Substitutions in a minibinder against an Agrococcus SRPBCC family protein

The binder covered a surface of helices, strands and loops on an SRPBCC family protein from Agrococcus, where acidic side chains lay among tryptophans and small nonpolar patches. All structures and binding effects described here were computed, not measured.

Target sequence: MTQRATVWLTDWQVGDTGLAAAPGIEVEWRLSAPDVWTARLFGDPRSIDFELDTEVDAVPGRAVIVTRGLVEDVECVRVTRSPDGAAVDGSATTERVRSTLEMLEGDVMGYLVRLRVDAMTPDVT

Starting binder, 75 residues: MLSPKERLKELKKIFQAQSGGGNPILDAYFEELLEIGSDEQIDKAIKRLKKMIKMSPEYVIRFLAHAIKKAKKAQ

Modelled complex:
Amino acid sequence: MTQRATVWLTDWQVGDTGLAAAPGIEVEWRLSAPDVWTARLFGDPRSIDFELDTEVDAVPGRAVIVTRGLVEDVECVRVTRSPDGAAVDGSATTERVRSTLEMLEGDVMGYLVRLRVDAMTPDVT
Amino acid sequence: MLSPKERLKELKKIFQAQSGGGNPILDAYFEELLEIGSDEQIDKAIKRLKKMIKMSPEYVIRFLAHAIKKAKKAQ
């Protein structure tokens, strides 16, 4: 029985920390429910199971699950932006990349990482 | 036409309205940046904050918490 999950990583979570994810790497991440506004970026339905949560205390009462898994796939997510800077709904495109560390052109807003899940433990407190 | 601080104040109003006002993380971020931020720091922040327009209030608060934490580690 193999459980898989798609995780959204923001560009600032990756870019500001140098967070590394690539196929074959095992990770242990704190994950939270996906933001419904992230799904609006995609014109076609996308299954996003979790978002990476590196700001756990910022939103009181937010449920977090500690997940250990093997990275199977990484896609960068690009958007177009309106003149005010906002991402245009439905404009997201994806491209498979070698890792979150790959140098990329364009307006990368985040990454979709597919995990083969080894363990999930609710983070109580 | 507007100064970096004036532009930052306008963005603060946008995010305050989205969060229903009174969020301590939002207040701390903008108050510190407006008080002691250089124009260069403010311009960089404006560029990043514009990308958050129309994102959920929780997404924005998470970003601001991250930015505060990163700034404290740089000290």

Every substitution was made in the binder, on the best design so far, called the baseline.

Variant 1. R62->H replaced a helix 4 arginine that formed salt bridges with target E51 and E55 and a hydrogen bond to the target's L52 backbone. The predicted binding verdict was strongly unfavorable. No reliable placement on the target emerged, perhaps because this design depended on the arginine's charge.

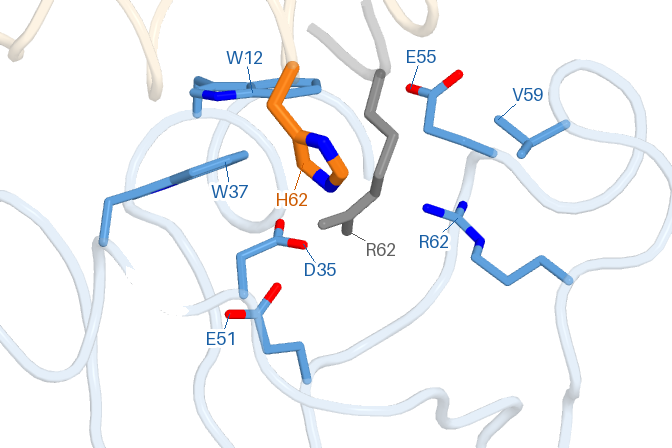
R62->H near target E51, E55 and R62, with the old side chain gray, the new one orange and target residues blue. Throughout, dashed lines are the polar contacts of just the one model drawn; only those that persist from model to model count as bonds in the text.

Variant 2. R48->Q changed a helix 3 residue paired with target D16. Against the baseline, the variant was predicted to bind more weakly. The glutamine found no lasting partner, so the salt bridge was probably lost without compensation.

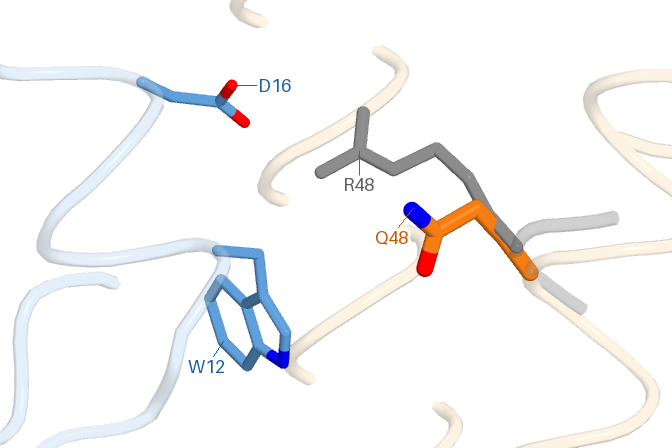
R48->Q near target W12 and D16.

Variant 3. K50->E, Y59->D, I61->L and F63->Y came together. K50 had grazed the target's D84 loop, while the others lay against target T10, A58 and W12, respectively. Adding them was expected to weaken binding greatly. The complex could not be modelled reliably; extra negative charge near an acidic surface was one possible cause.

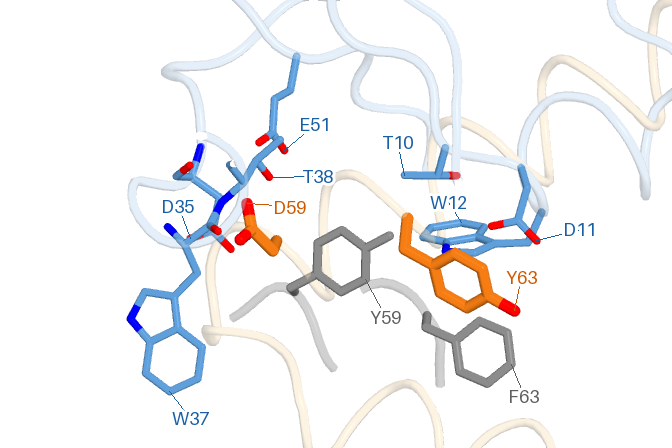
Y59->D and F63->Y, overlaid on the baseline's pose, near target T10, W12 and D35.

Variant 4. R62->K exchanged the arginine bridging target E51 and E55 for another cation. The computed verdict on binding was unfavorable. Lysine kept the link to E51 but lost those to E55 and the L52 backbone, although binder K69 picked up E55. A single amine apparently could not replace the broader guanidinium group.

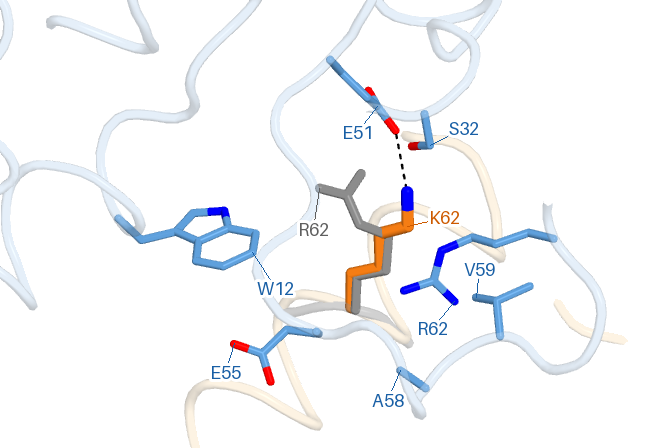
R62->K near target E51, E55 and V59.

Variant 5. E58->S shortened a helix 4 residue resting on target V59. Compared with the baseline, this variant was predicted to bind more tightly, and it became the new baseline. Serine kept that contact and hydrogen-bonded to target D35, while binder R48 reached target W12. Removing a carboxylate from these acidic surroundings probably eased repulsion.

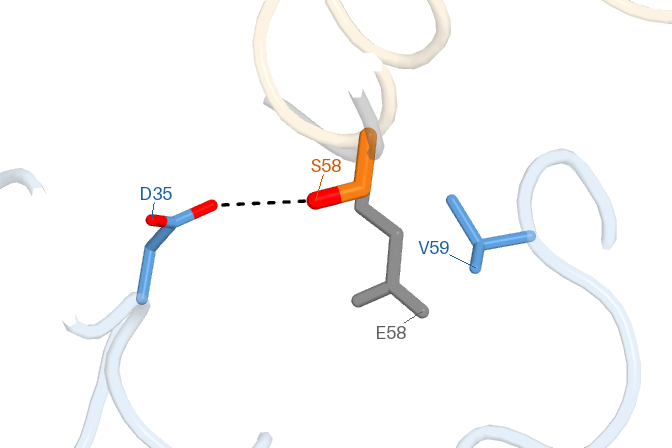
E58->S near target D35 and V59.

Variant 6. R48->I, K54->R, Y59->L and I61->V altered residues that touched, in order, target W12 and D16, D84 and A86, T10, and A58. Together they were expected to weaken binding. R54 added a hydrogen bond to target S82, but I48 gave up D16, L59 made only glancing contact, and binder R62 lost target E55 and L52. The losses seemingly outweighed the gains.

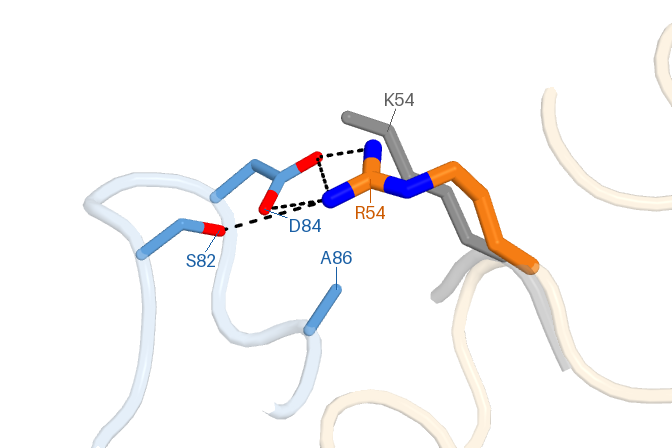
K54->R near target S82, D84 and A86.

Variant 7. Y29->I, Y59->A, H66->R and K70->E were combined. Y29 had touched target A58 and Y59 target T10, while H66 and K70 both bonded to target D16. The modelled effect on binding was unfavorable. I29 and E70 made no stable contact, A59 hardly any, and R66 dropped D16. Leaving that aspartate may have contributed.

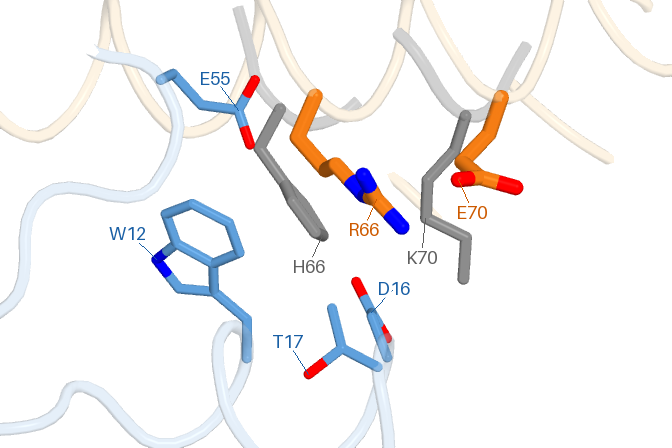
H66->R and K70->E near target W12, D16 and E55.

Variant 8. R62->H was tried again, with the arginine still bridging target E51 and E55. Relative to the baseline, the variant was predicted to bind more tightly, and it was carried forward. Histidine settled against target W12, D53 and E55 and hydrogen-bonded to the backbone of T54 and E55, while binder K69 paired with target E55. Only E58->S distinguished this design from variant 1, suggesting that the arginine's charge became dispensable once the nearby glutamate was gone.

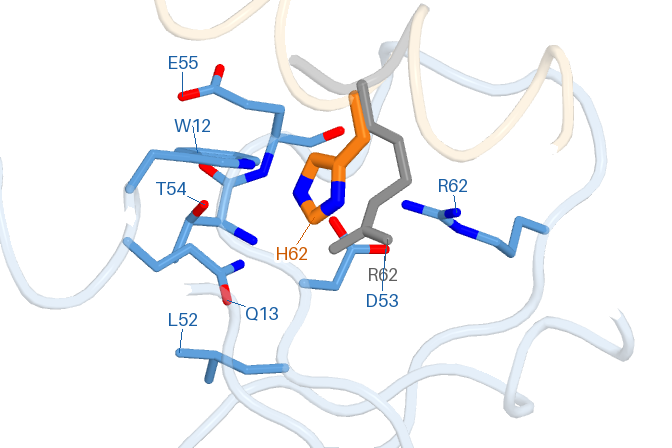
R62->H near target W12, D53, T54 and E55.

Variant 9. S56->M replaced a loop serine that hydrogen-bonded to target D35 and lay against target W37. This change was expected to make binding much weaker. No dependable binding arrangement was found. Methionine lacked the hydroxyl and may have been too long for the space.

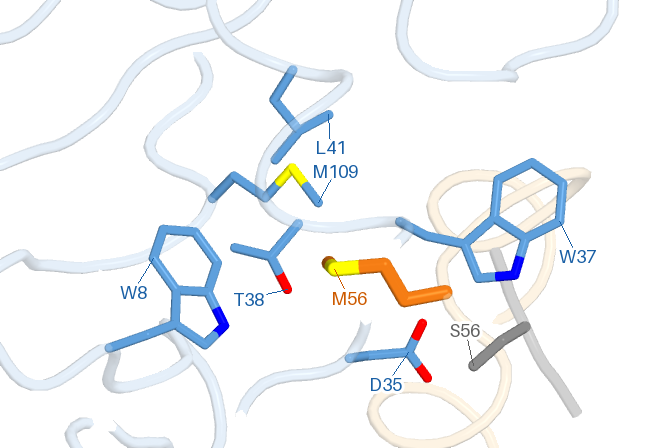
S56->M near target D35, W37 and L41.

Variant 10. F63->Y added a hydroxyl to the helix 4 ring resting on target W12. The predicted binding verdict was neutral, and the baseline stood. The ring stayed on W12. Binder Y59 gained a hydrogen bond to target W8 and binder K70 lost its salt bridge to target D16, changes that may have cancelled.

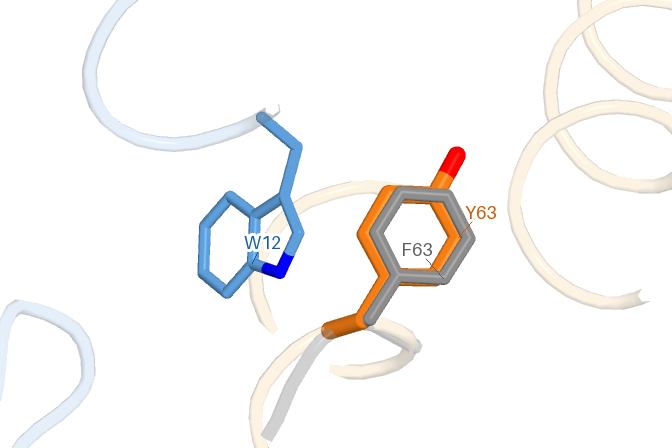
F63->Y beside target W12.

Variant 11. I53->F, Y59->A, I61->L and H62->R changed residues touching, in order, target D84 and A86, T10, A58 and V59, and the W12 and E55 region. Against the baseline, the variant was computed to bind far more weakly. F53 stayed on its target loop and R62 paired with target E51 and D53, but the backbone hydrogen bonds vanished, and A59 and L61 scarcely reached the target. A looser fit of helix 4 was a plausible cause.

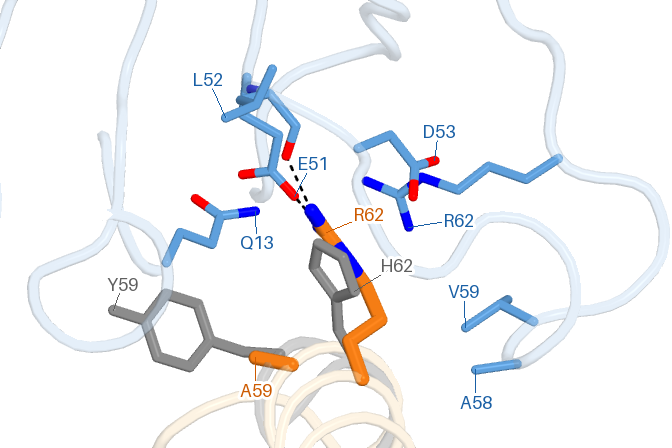
H62->R and Y59->A near target E51, D53 and R62.

Variant 12. R48->Q, M52->Y, F63->Y and A71->V came together. R48 had touched target W12 and D16, M52 had brushed W12, F63 lay on it, and A71 had no regular partner. Adding the set was expected to tighten binding, and all four entered the baseline. Q48 hydrogen-bonded to target D11, while Y52 hydrogen-bonded to target W12 and lay against it and M109. Y63 stayed on W12, V71 remained off the interface, and binder K51 gained a salt bridge to target D11. Fuller enclosure of D11 and W12 may explain the gain, though no single substitution could be credited.

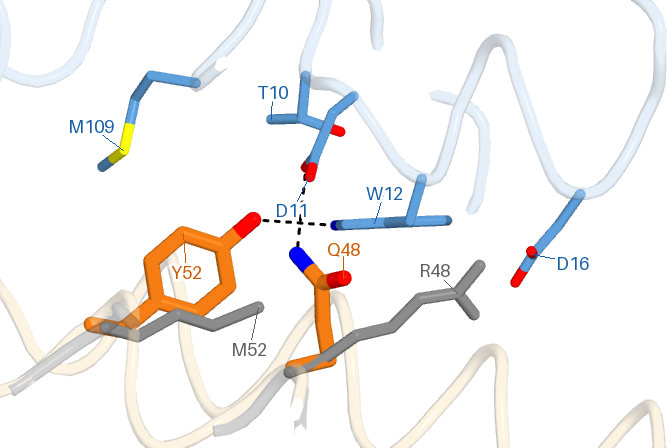
R48->Q and M52->Y near target D11, W12, D16 and M109.

Variant 13. Q48->K, Y52->M, H62->R and V71->I were combined. Q48 had bonded to target D11, Y52 to target W12, and H62 by then to the target's own R62; V71 had no steady contact. The computed binding verdict was unfavorable. K48 paired with D11, displacing binder K51, but M52 only skimmed W12, and the restored arginine, though paired with target E51, sat near the like charge of target R62. Lost packing and repulsion may both have mattered.

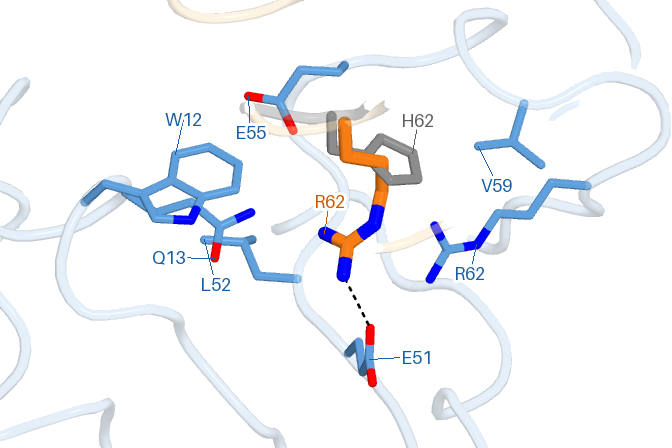
H62->R near target W12, E51 and R62.

Variant 14. K51->G, Y52->L, M55->H and A65->S removed side chains that contacted, in order, target D11 and R81, W12 and M109, L41 and M109, and E55. Compared with the baseline, the variant was predicted to bind far more weakly. Its position on the target was uncertain, plausibly because several neighboring anchors were changed at once.

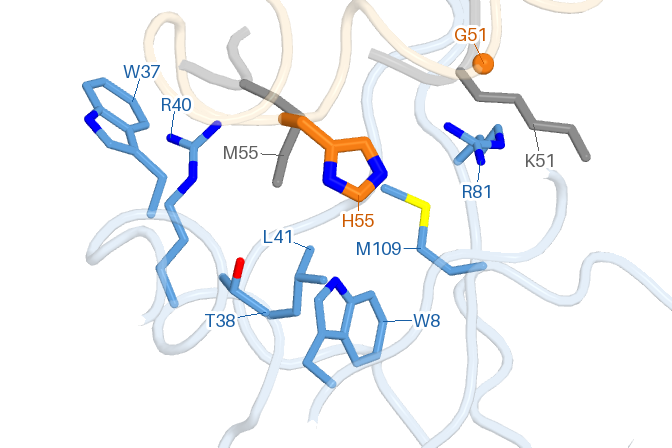
M55->H and K51->G, overlaid on the baseline's pose, near target L41, R81 and M109.

Variant 15. Q48->L replaced the glutamine that bonded to target D11 and touched W12. The substitution was expected to weaken binding. Leucine kept the W12 contact but could not hydrogen-bond to D11, and binder Y52 lost its bond to target W12. In this setting, a polar tip appeared useful.

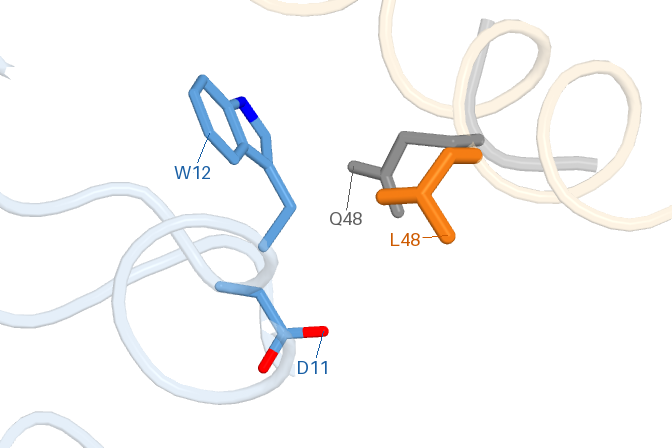
Q48->L near target D11 and W12.

Variant 16. S56->Y enlarged the loop serine beside target D35 and W37. The modelled binding verdict was strongly unfavorable. Tyrosine reached target W37, L41 and M109 but lost the D35 bond, which passed to binder S58. As with methionine, bulk seemed unsuitable here, even when it added contacts.

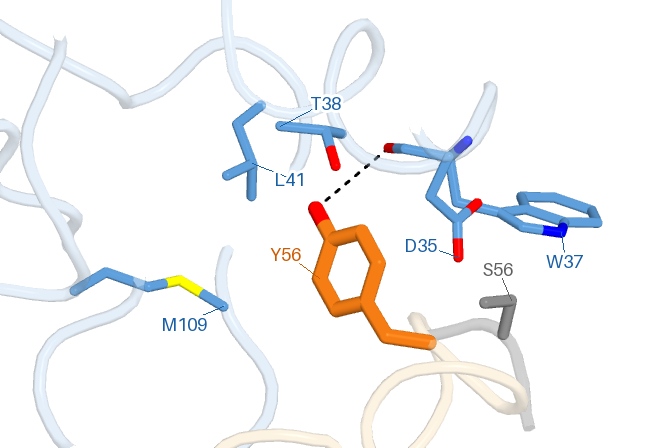
S56->Y near target D35, W37, L41 and M109.

Variant 17. Y59->W replaced a helix 4 tyrosine that now hydrogen-bonded to target W8 and T38 and lay against D35. Against the baseline, the variant was predicted to bind more weakly. Tryptophan touched all three and target M109, but formed neither hydrogen bond. A larger ring apparently did not compensate.

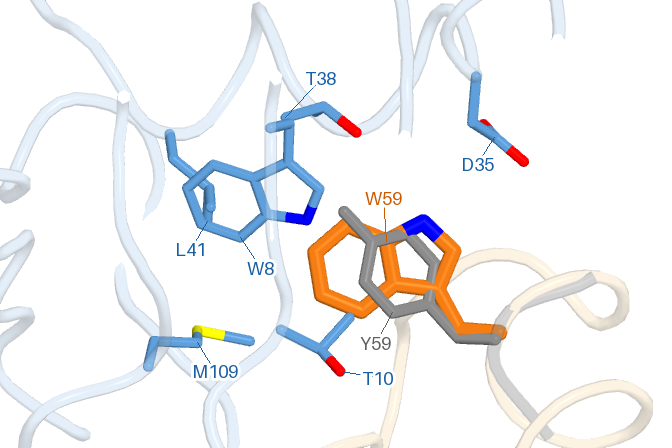
Y59->W near target W8, D35, T38 and M109.

Variant 18. Y59->F removed only the hydroxyl that bonded to target W8 and T38. This was expected to make binding weaker. The ring rested on target T10 and D35 without those bonds, and binder Y52 and H62 lost their hydrogen bonds too. The hydroxyl probably helped position the interface.

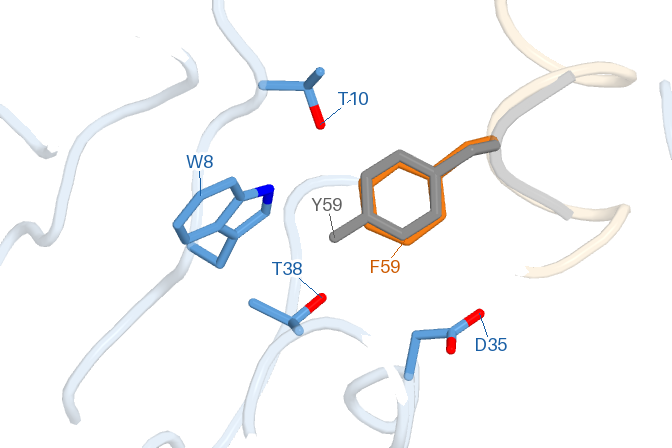
Y59->F near target W8, T10, D35 and T38.

The best design was variant 12, carrying R48->Q, M52->Y, E58->S, R62->H, F63->Y and A71->V. Its interface was modelled with confidence, and its predicted binding was far better than that of the starting binder.

Final sequence: MLSPKERLKELKKIFQAQSGGGNPILDAYFEELLEIGSDEQIDKAIKQLKKYIKMSPSYVIHYLAHAIKKVKKAQ

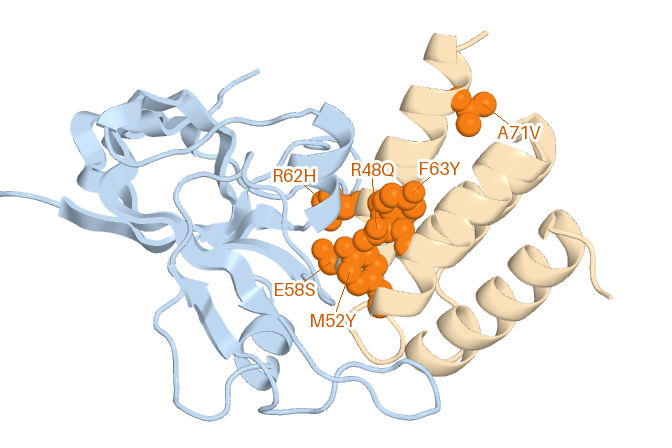
The final complex, with the target pale blue, the binder pale orange and side chains that differ from the start as orange spheres.

The predictions favored surrounding target W12 with binder rings: tyrosine at 52, phenylalanine or tyrosine at 63, and histidine at 66. Polar partners for the target's acids completed this core, with binder Q48 and K51 on D11, K44 and H66 on D16, K54 on D84, and K69 on E55. Binder M55 supplied nonpolar contact with target L41 and M109. The clearest individual preferences were a small serine at binder position 56, serine over glutamate at 58, and tyrosine with its hydroxyl at 59. Histidine at 62 was favored only once S58 was present, and glutamine at 48 only in the company of later substitutions. The predictions argued against bulk at 56, added negative charge facing this acidic surface, and trading hydrogen bonds at 48 or 59 for nonpolar contact.